The target is thioredoxin TrxC from Xanthomonadaceae.

Target sequence: MDAATTQLACPHCLAINRVPDARMGDDPVCGRCQQPLFTGLPVALTAANAEALLLKSEQPVIIDAWAGWCGPCRSFAPVFAAACQRLEPQFRFVKLDTEAESQLASQFRIQSLPTLIAWQGSRDGGHEVARSSGALPMPAFMQWIAQSYGLA

Starting minibinder sequence: LPDVTVAFSRDGDIERVTIDGVRYAPFYPEHPDGRPRLRAVYWDERRRLIALRDDDGEIYLLVLRLLR

Co-folded model of the target and the binder:
Amino acid sequence: MDAATTQLACPHCLAINRVPDARMGDDPVCGRCQQPLFTGLPVALTAANAEALLLKSEQPVIIDAWAGWCGPCRSFAPVFAAACQRLEPQFRFVKLDTEAESQLASQFRIQSLPTLIAWQGSRDGGHEVARSSGALPMPAFMQWIAQSYGLA
Amino acid sequence: LPDVTVAFSRDGDIERVTIDGVRYAPFYPEHPDGRPRLRAVYWDERRRLIALRDDDGEIYLLVLRLLR
Repeated sequence: MDAATTQLACPHCLAINRVPDARMGDDPVCGRCQQPLFTGLPVALTAANAEALLLKSEQPVIIDAWAGWCGPCRSFAPVFAAACQRLEPQFRFVKLDTEAESQLASQFRIQSLPTLIAWQGSRDGGHEVARSSGALPMPAFMQWIAQSYGLA
Repeated sequence: LPDVTVAFSRDGDIERVTIDGVRYAPFYPEHPDGRPRLRAVYWDERRRLIALRDDDGEIYLLVLRLLR
């Protein structure tokens, strides 16, 4: 019974960590590889890490689906990075390169870029809670996050 | 929802959020224009995550740390 802990996958080595809730703000490190569980920077979402990050982590995950040729995606990247810095460790921020990860992009049914997906993971499973087409300025992005998770 | 008091720094950043008498500071300071009146629309003490709303409807989502 781990009611006072949060289950998180390490974004570096994918090991499952159980972090006490009181310690989440104390720069927790992975028990296996000793790397920080949160760096303030978005993590690349790939076929190799998607199960761990989306289906074995008890946290909201914000997904930015992008491609290098997409001008609005490039303009949005700084907004996404700033939100990541503001909202970790309470949210995981990941970027999905739709050209490098075409099967994941197909599984999410990415039909335009950028696409933002609000995801909720659990200890075993997860689900999409909302999505938005197009880039958002910071105030709208914060509002979208809050609304997606019932925070406002 | 809790009783919330927001204190602003000299420069207008949100410096402290007091929630039901407990003092917190944001990890990343926000700088709202005009030092608006802010009220809580969401509070999760376990996660230390608060959403504040001004009179114009703008949402400030803050991750907080406990002050001594």

All structures and binding outcomes described here come from computation, and none has been measured.

The F27M+Y42W variant is predicted to bind about as well as the starting design, which remains the parent sequence. Binder loop residue F27 only grazes target G25, and methionine makes no lasting contact. On binder strand 4, W42 rests against target L151 as Y42 does, so one aromatic ring appears able to stand in for another.

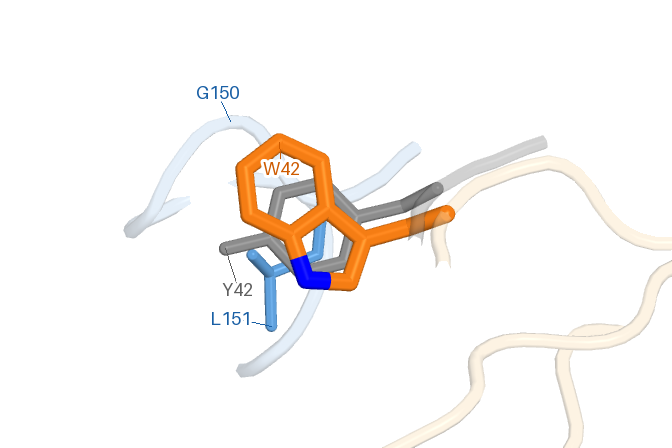
Y42W beside target G150 and L151, with the old side chain in gray, the new one in orange and target residues in blue. These views use one predicted model apiece and draw its polar contacts as dashes; the text counts only contacts that most of the models share.

The Y28H+L49R variant is expected to lose much of its affinity and is dropped. In the parent sequence, loop residue Y28 lies against target R86, and L49 on strand 5 against target F91. The variant has no reliable bound structure. Putting a charge into a hydrophobic contact is a plausible cause, though Y28H may contribute.

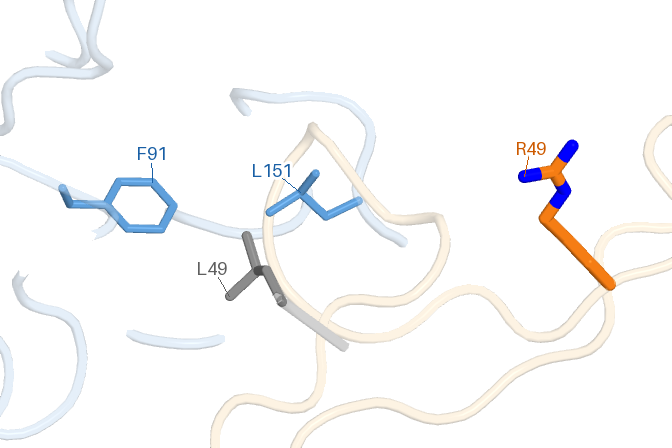
L49R near target F91 and L151, with the variant laid onto the earlier design's pose.

Y42W+V63L reduces predicted binding relative to the parent sequence and is not kept. V63, on strand 6, normally sits against target L87 and Q90, but this variant cannot be placed with confidence. Since Y42W was tolerated alongside F27M, suspicion falls on V63L, whose longer side chain may not fit there.

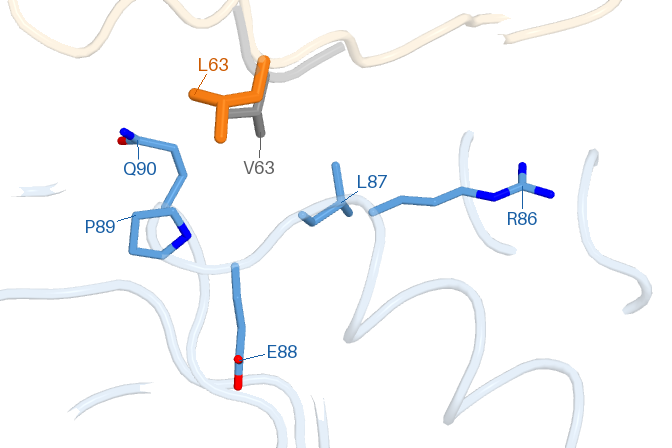
V63L beside target residues R86 through Q90.

Y42H+L49R likely makes a much looser binder, and the parent sequence stands. The mutations alter the side chains touching target L151 and F91, and the resulting pose is uncertain. Both variants containing L49R fare badly, which strengthens the case against arginine beside F91 without clearing Y42H.

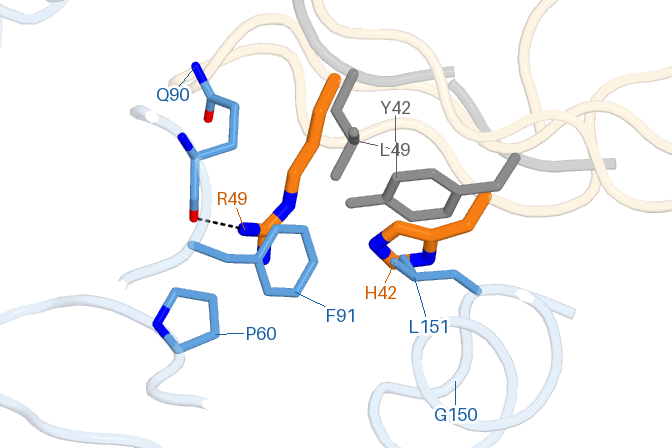
Y42H+L49R with target P60, Q90, F91, G150 and L151.

With Y28S+Y42S, predicted affinity improves, and this variant becomes the parent sequence. Each serine retains the tyrosine's contact and adds a hydrogen bond to the target backbone: S28 touches R86 and bonds to Q85, while S42 both touches and bonds to L151. Binder E58 also gains contact with target P139. Short hydroxyl side chains may let the binder approach exposed backbone closely, although the two mutations' shares are unknown.

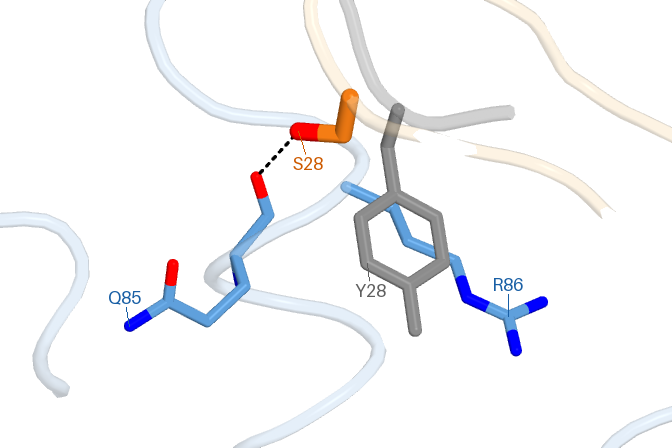
Y28S beside target Q85 and R86.

For F27R+E30R, the model expects binding to rise, and both mutations are carried forward. In the parent sequence, F27 lies against target G25 and P89. R27 keeps the G25 contact, hydrogen bonds to its backbone and forms a salt bridge with target D27. In the same binder loop, E30R trades a salt bridge with target R86 for a contact between like charges, and binder L61 loses touch with target L151. The new bonds at position 27 plausibly outweigh those costs.

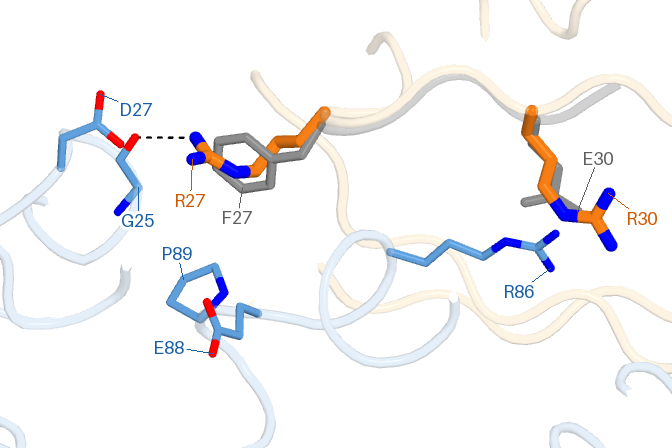
F27R+E30R with target G25, D27, R86, E88 and P89.

The R53Q+L61M variant is predicted to bind less well than the parent sequence and is set aside. R53, on strand 5, only brushes target A152, and glutamine has no stable contact. On strand 6, M61 meets the same hydrophobic patch as L61, formed by target helix residues L87, M142, I145 and A146. These small contact changes do not explain the decline.

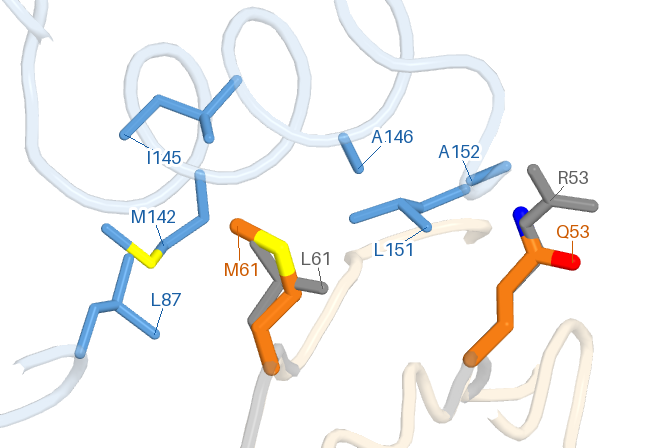
R53Q+L61M with target L87, M142, I145, A146, L151 and A152.

The R46A+I59Y variant is expected to lose a great deal of affinity and is discarded. Alanine cannot make the salt bridge from binder loop residue R46 to target D21, and tyrosine puts a large ring on strand 6 where I59 fits against target Q143 and A152. No dependable pose emerges, so the lost charge, crowding or both could be responsible.

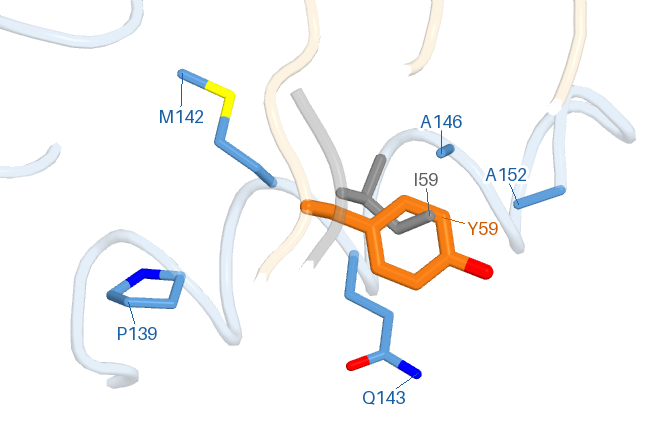
I59Y among target P139, M142, Q143, A146 and A152.

V41D+L49I sharply reduces predicted binding, leaving the parent sequence unchanged. D41, on strand 4, still touches target A152, and I49 keeps target F91 while adding Q90. Elsewhere, the binder loses the R27 salt bridge to target D27, the packing of R47 against target Q90 and that of I59 against target A152. A carboxylate beside a nonpolar residue, or a differently branched side chain at 49, may shift the whole interface.

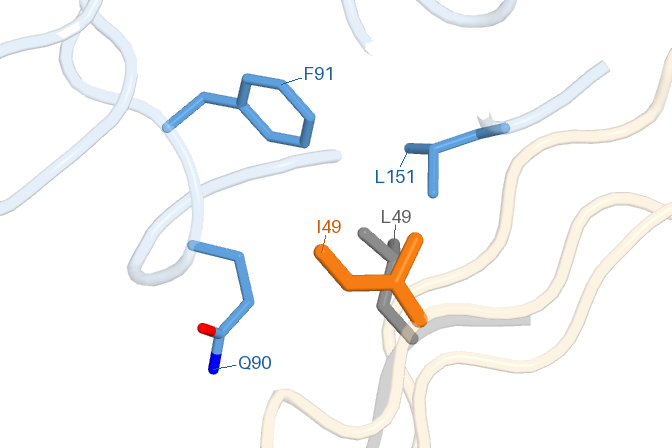
L49I beside target Q90, F91 and L151.

I59N+L61V likely gives a far looser binder and is not adopted. Its bound structure is unresolved. Asparagine makes the side chain facing target Q143 and A152 polar, while valine shortens the one reaching the patch around target M142. Together they probably leave too little hydrophobic surface on strand 6.

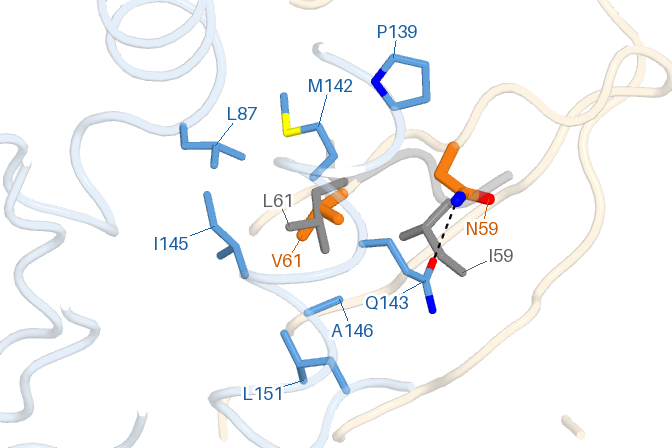
I59N+L61V with target L87, P139, M142, Q143, I145, A146 and L151.

With R27K+L49M, modelled affinity worsens greatly, and the parent sequence is retained. K27 touches target P89 but makes neither arginine's hydrogen bond to G25 nor its salt bridge to D27. M49 keeps target F91 and adds Q90. Positive charge alone seems unable to reproduce the bonds of arginine's broad guanidinium group, though L49M may share the cost.

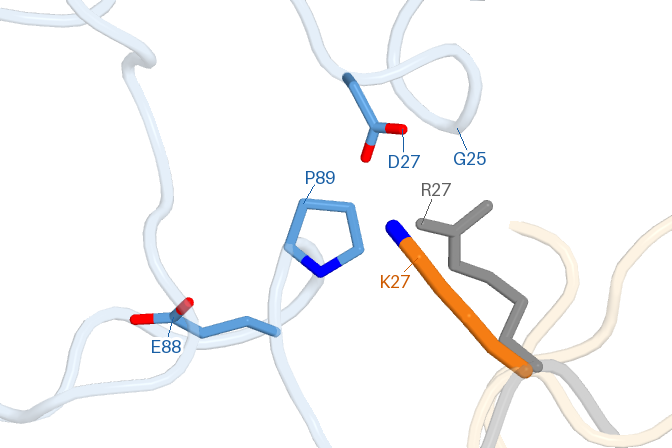
R27K near target G25, D27, E88 and P89.

For R27I+R46F, the model expects binding to fall steeply, so neither mutation is kept. Hydrophobic side chains replace the arginines that pair with target D27 and D21, and no trustworthy pose results. Removing both salt bridges is a likely explanation.

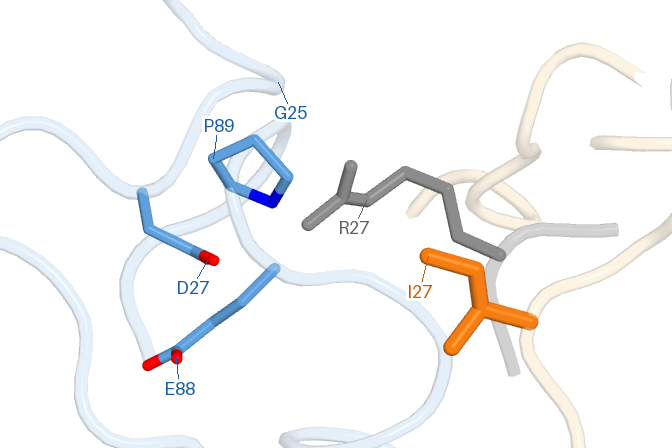
R27I near target G25, D27, E88 and P89, with the variant laid onto the earlier design's pose.

The S42T+V63E variant is predicted to bind much more weakly and is dropped. Its position on the target is uncertain. Threonine retains a hydroxyl but adds a methyl where S42 bonds to the backbone of target L151, and glutamate brings a charge to the site against target L87. Both replacements tried at 63 are longer than valine, which fits a tight space, but neither is tested alone.

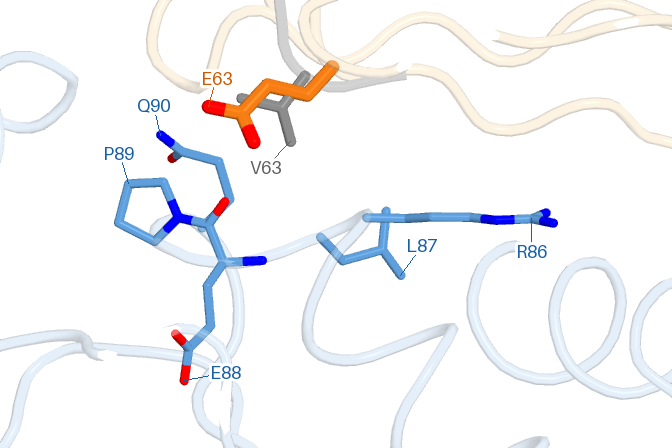
V63E beside target residues R86 through Q90.

The R30L+L61I variant is expected to gain affinity and becomes the parent sequence. L30 stays against target R86 without arginine's like charge. I61 keeps target L87, M142, I145 and A146 and also reaches L151, which binder L49 now touches as well. Relief of repulsion and fuller hydrophobic packing are both reasonable explanations, and this variant cannot separate them.

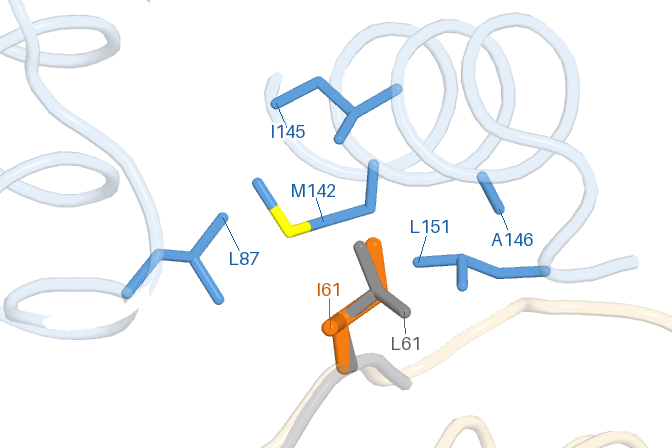
L61I among target L87, M142, I145, A146 and L151.

R47Y+E58F greatly reduces predicted binding and is not carried forward. Binder loop residue R47 makes a network of hydrogen bonds with the side chain and backbone of target Q90, whereas Y47 merely rests against it. F58, on strand 6, touches target P139 as E58 does. Binder L49 gains contact with Q90, but R27 loses target G25 and I61 loses target L151. The Q90 network may help hold the wider interface in place.

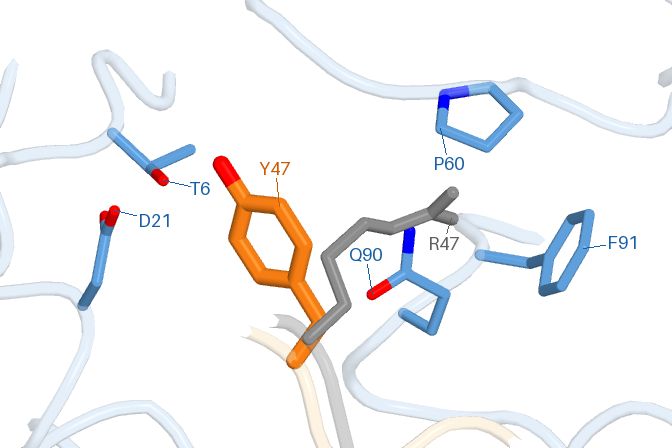
R47Y with target T6, D21, P60, Q90 and F91.

R27E+E58A likely loosens binding considerably, and the parent sequence stays. E27 scarcely reaches target G25, and the hydrogen bond, the P89 contact and the D27 salt bridge are gone. A58 no longer holds contact with target P139, while binder L49 picks up target Q90. An acidic side chain is probably a poor match for this acidic target loop, though the shortening at 58 could also matter.

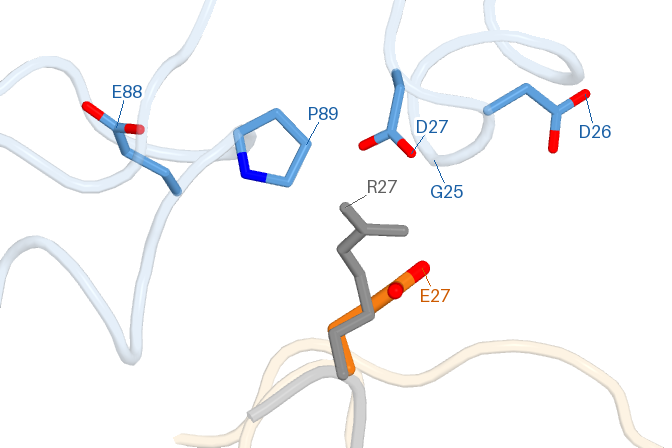
R27E beside target G25, D26, D27, E88 and P89.

With R46K+R47Q, predicted affinity worsens by a wide margin, and the variant is set aside. K46 only skims target D21, with no salt bridge. Q47 still touches target Q90 and bonds to it through its own backbone, but loses arginine's other hydrogen bonds. Binder L49 again gains Q90. Even these mild mutations appear to lack the reach and bonding geometry of the arginines.

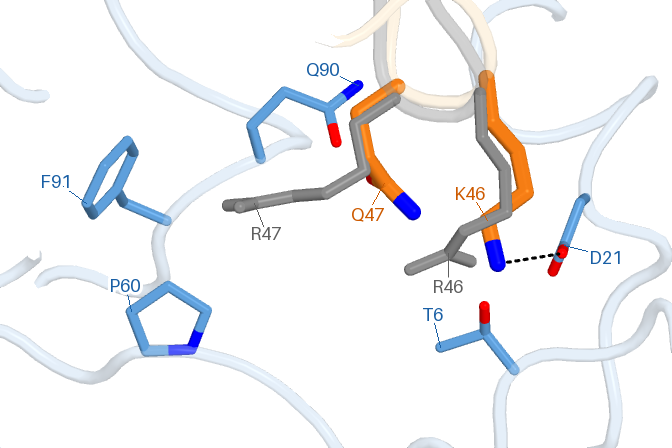
R46K+R47Q with target T6, D21, P60, Q90 and F91.

The best design is the R30L+L61I variant, which differs from the start by F27R+Y28S+E30L+Y42S+L61I. It has a confidently modelled interface and is predicted to bind far better than the starting design.

Final sequence: LPDVTVAFSRDGDIERVTIDGVRYAPRSPLHPDGRPRLRAVSWDERRRLIALRDDDGEIYILVLRLLR

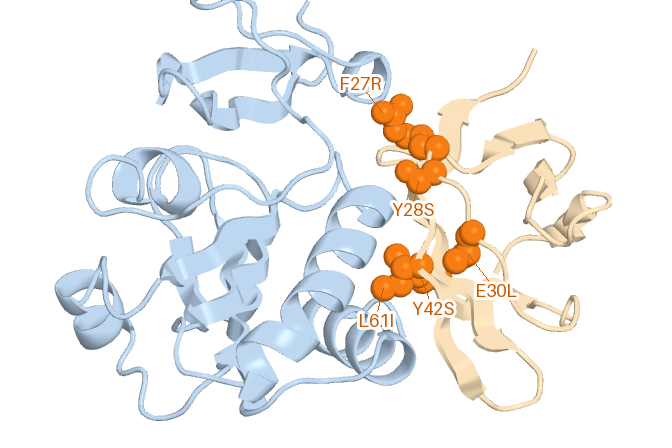
The final complex, with the target in pale blue, the binder in pale orange and side chains that differ from the start as orange spheres.

Against this target, the predictions favor a hydrophobic center of medium-sized aliphatic side chains. Binder I61 covers target L87, M142, I145, A146 and L151. Around it, L49 meets target F91 and L151, I59 meets Q143 and A152, V63 meets L87 and Q90, and V41 meets A152. Smaller contacts come from binder A51 on target L151 and E58 on target P139.

Around that center, the predictions favor arginine at binder position 27 for target G25 and D27, at 46 for D21, and at 47 for Q90. They also favor serines at 28 and 42, bonding to the target backbone at Q85 and L151, and an uncharged leucine at 30 against target R86.

Because mutations come in pairs, these preferences are inferences. The changes to avoid, on the same evidence, are replacing any of the three arginines (even with lysine at 27 or 46), putting charge at 41, 49 or 63, lengthening 63, and making 59 bulky or polar. Shape seems to matter too, since variants carrying isoleucine or methionine at 49, or methionine or valine at 61, all have weaker predicted binding than their parent sequences.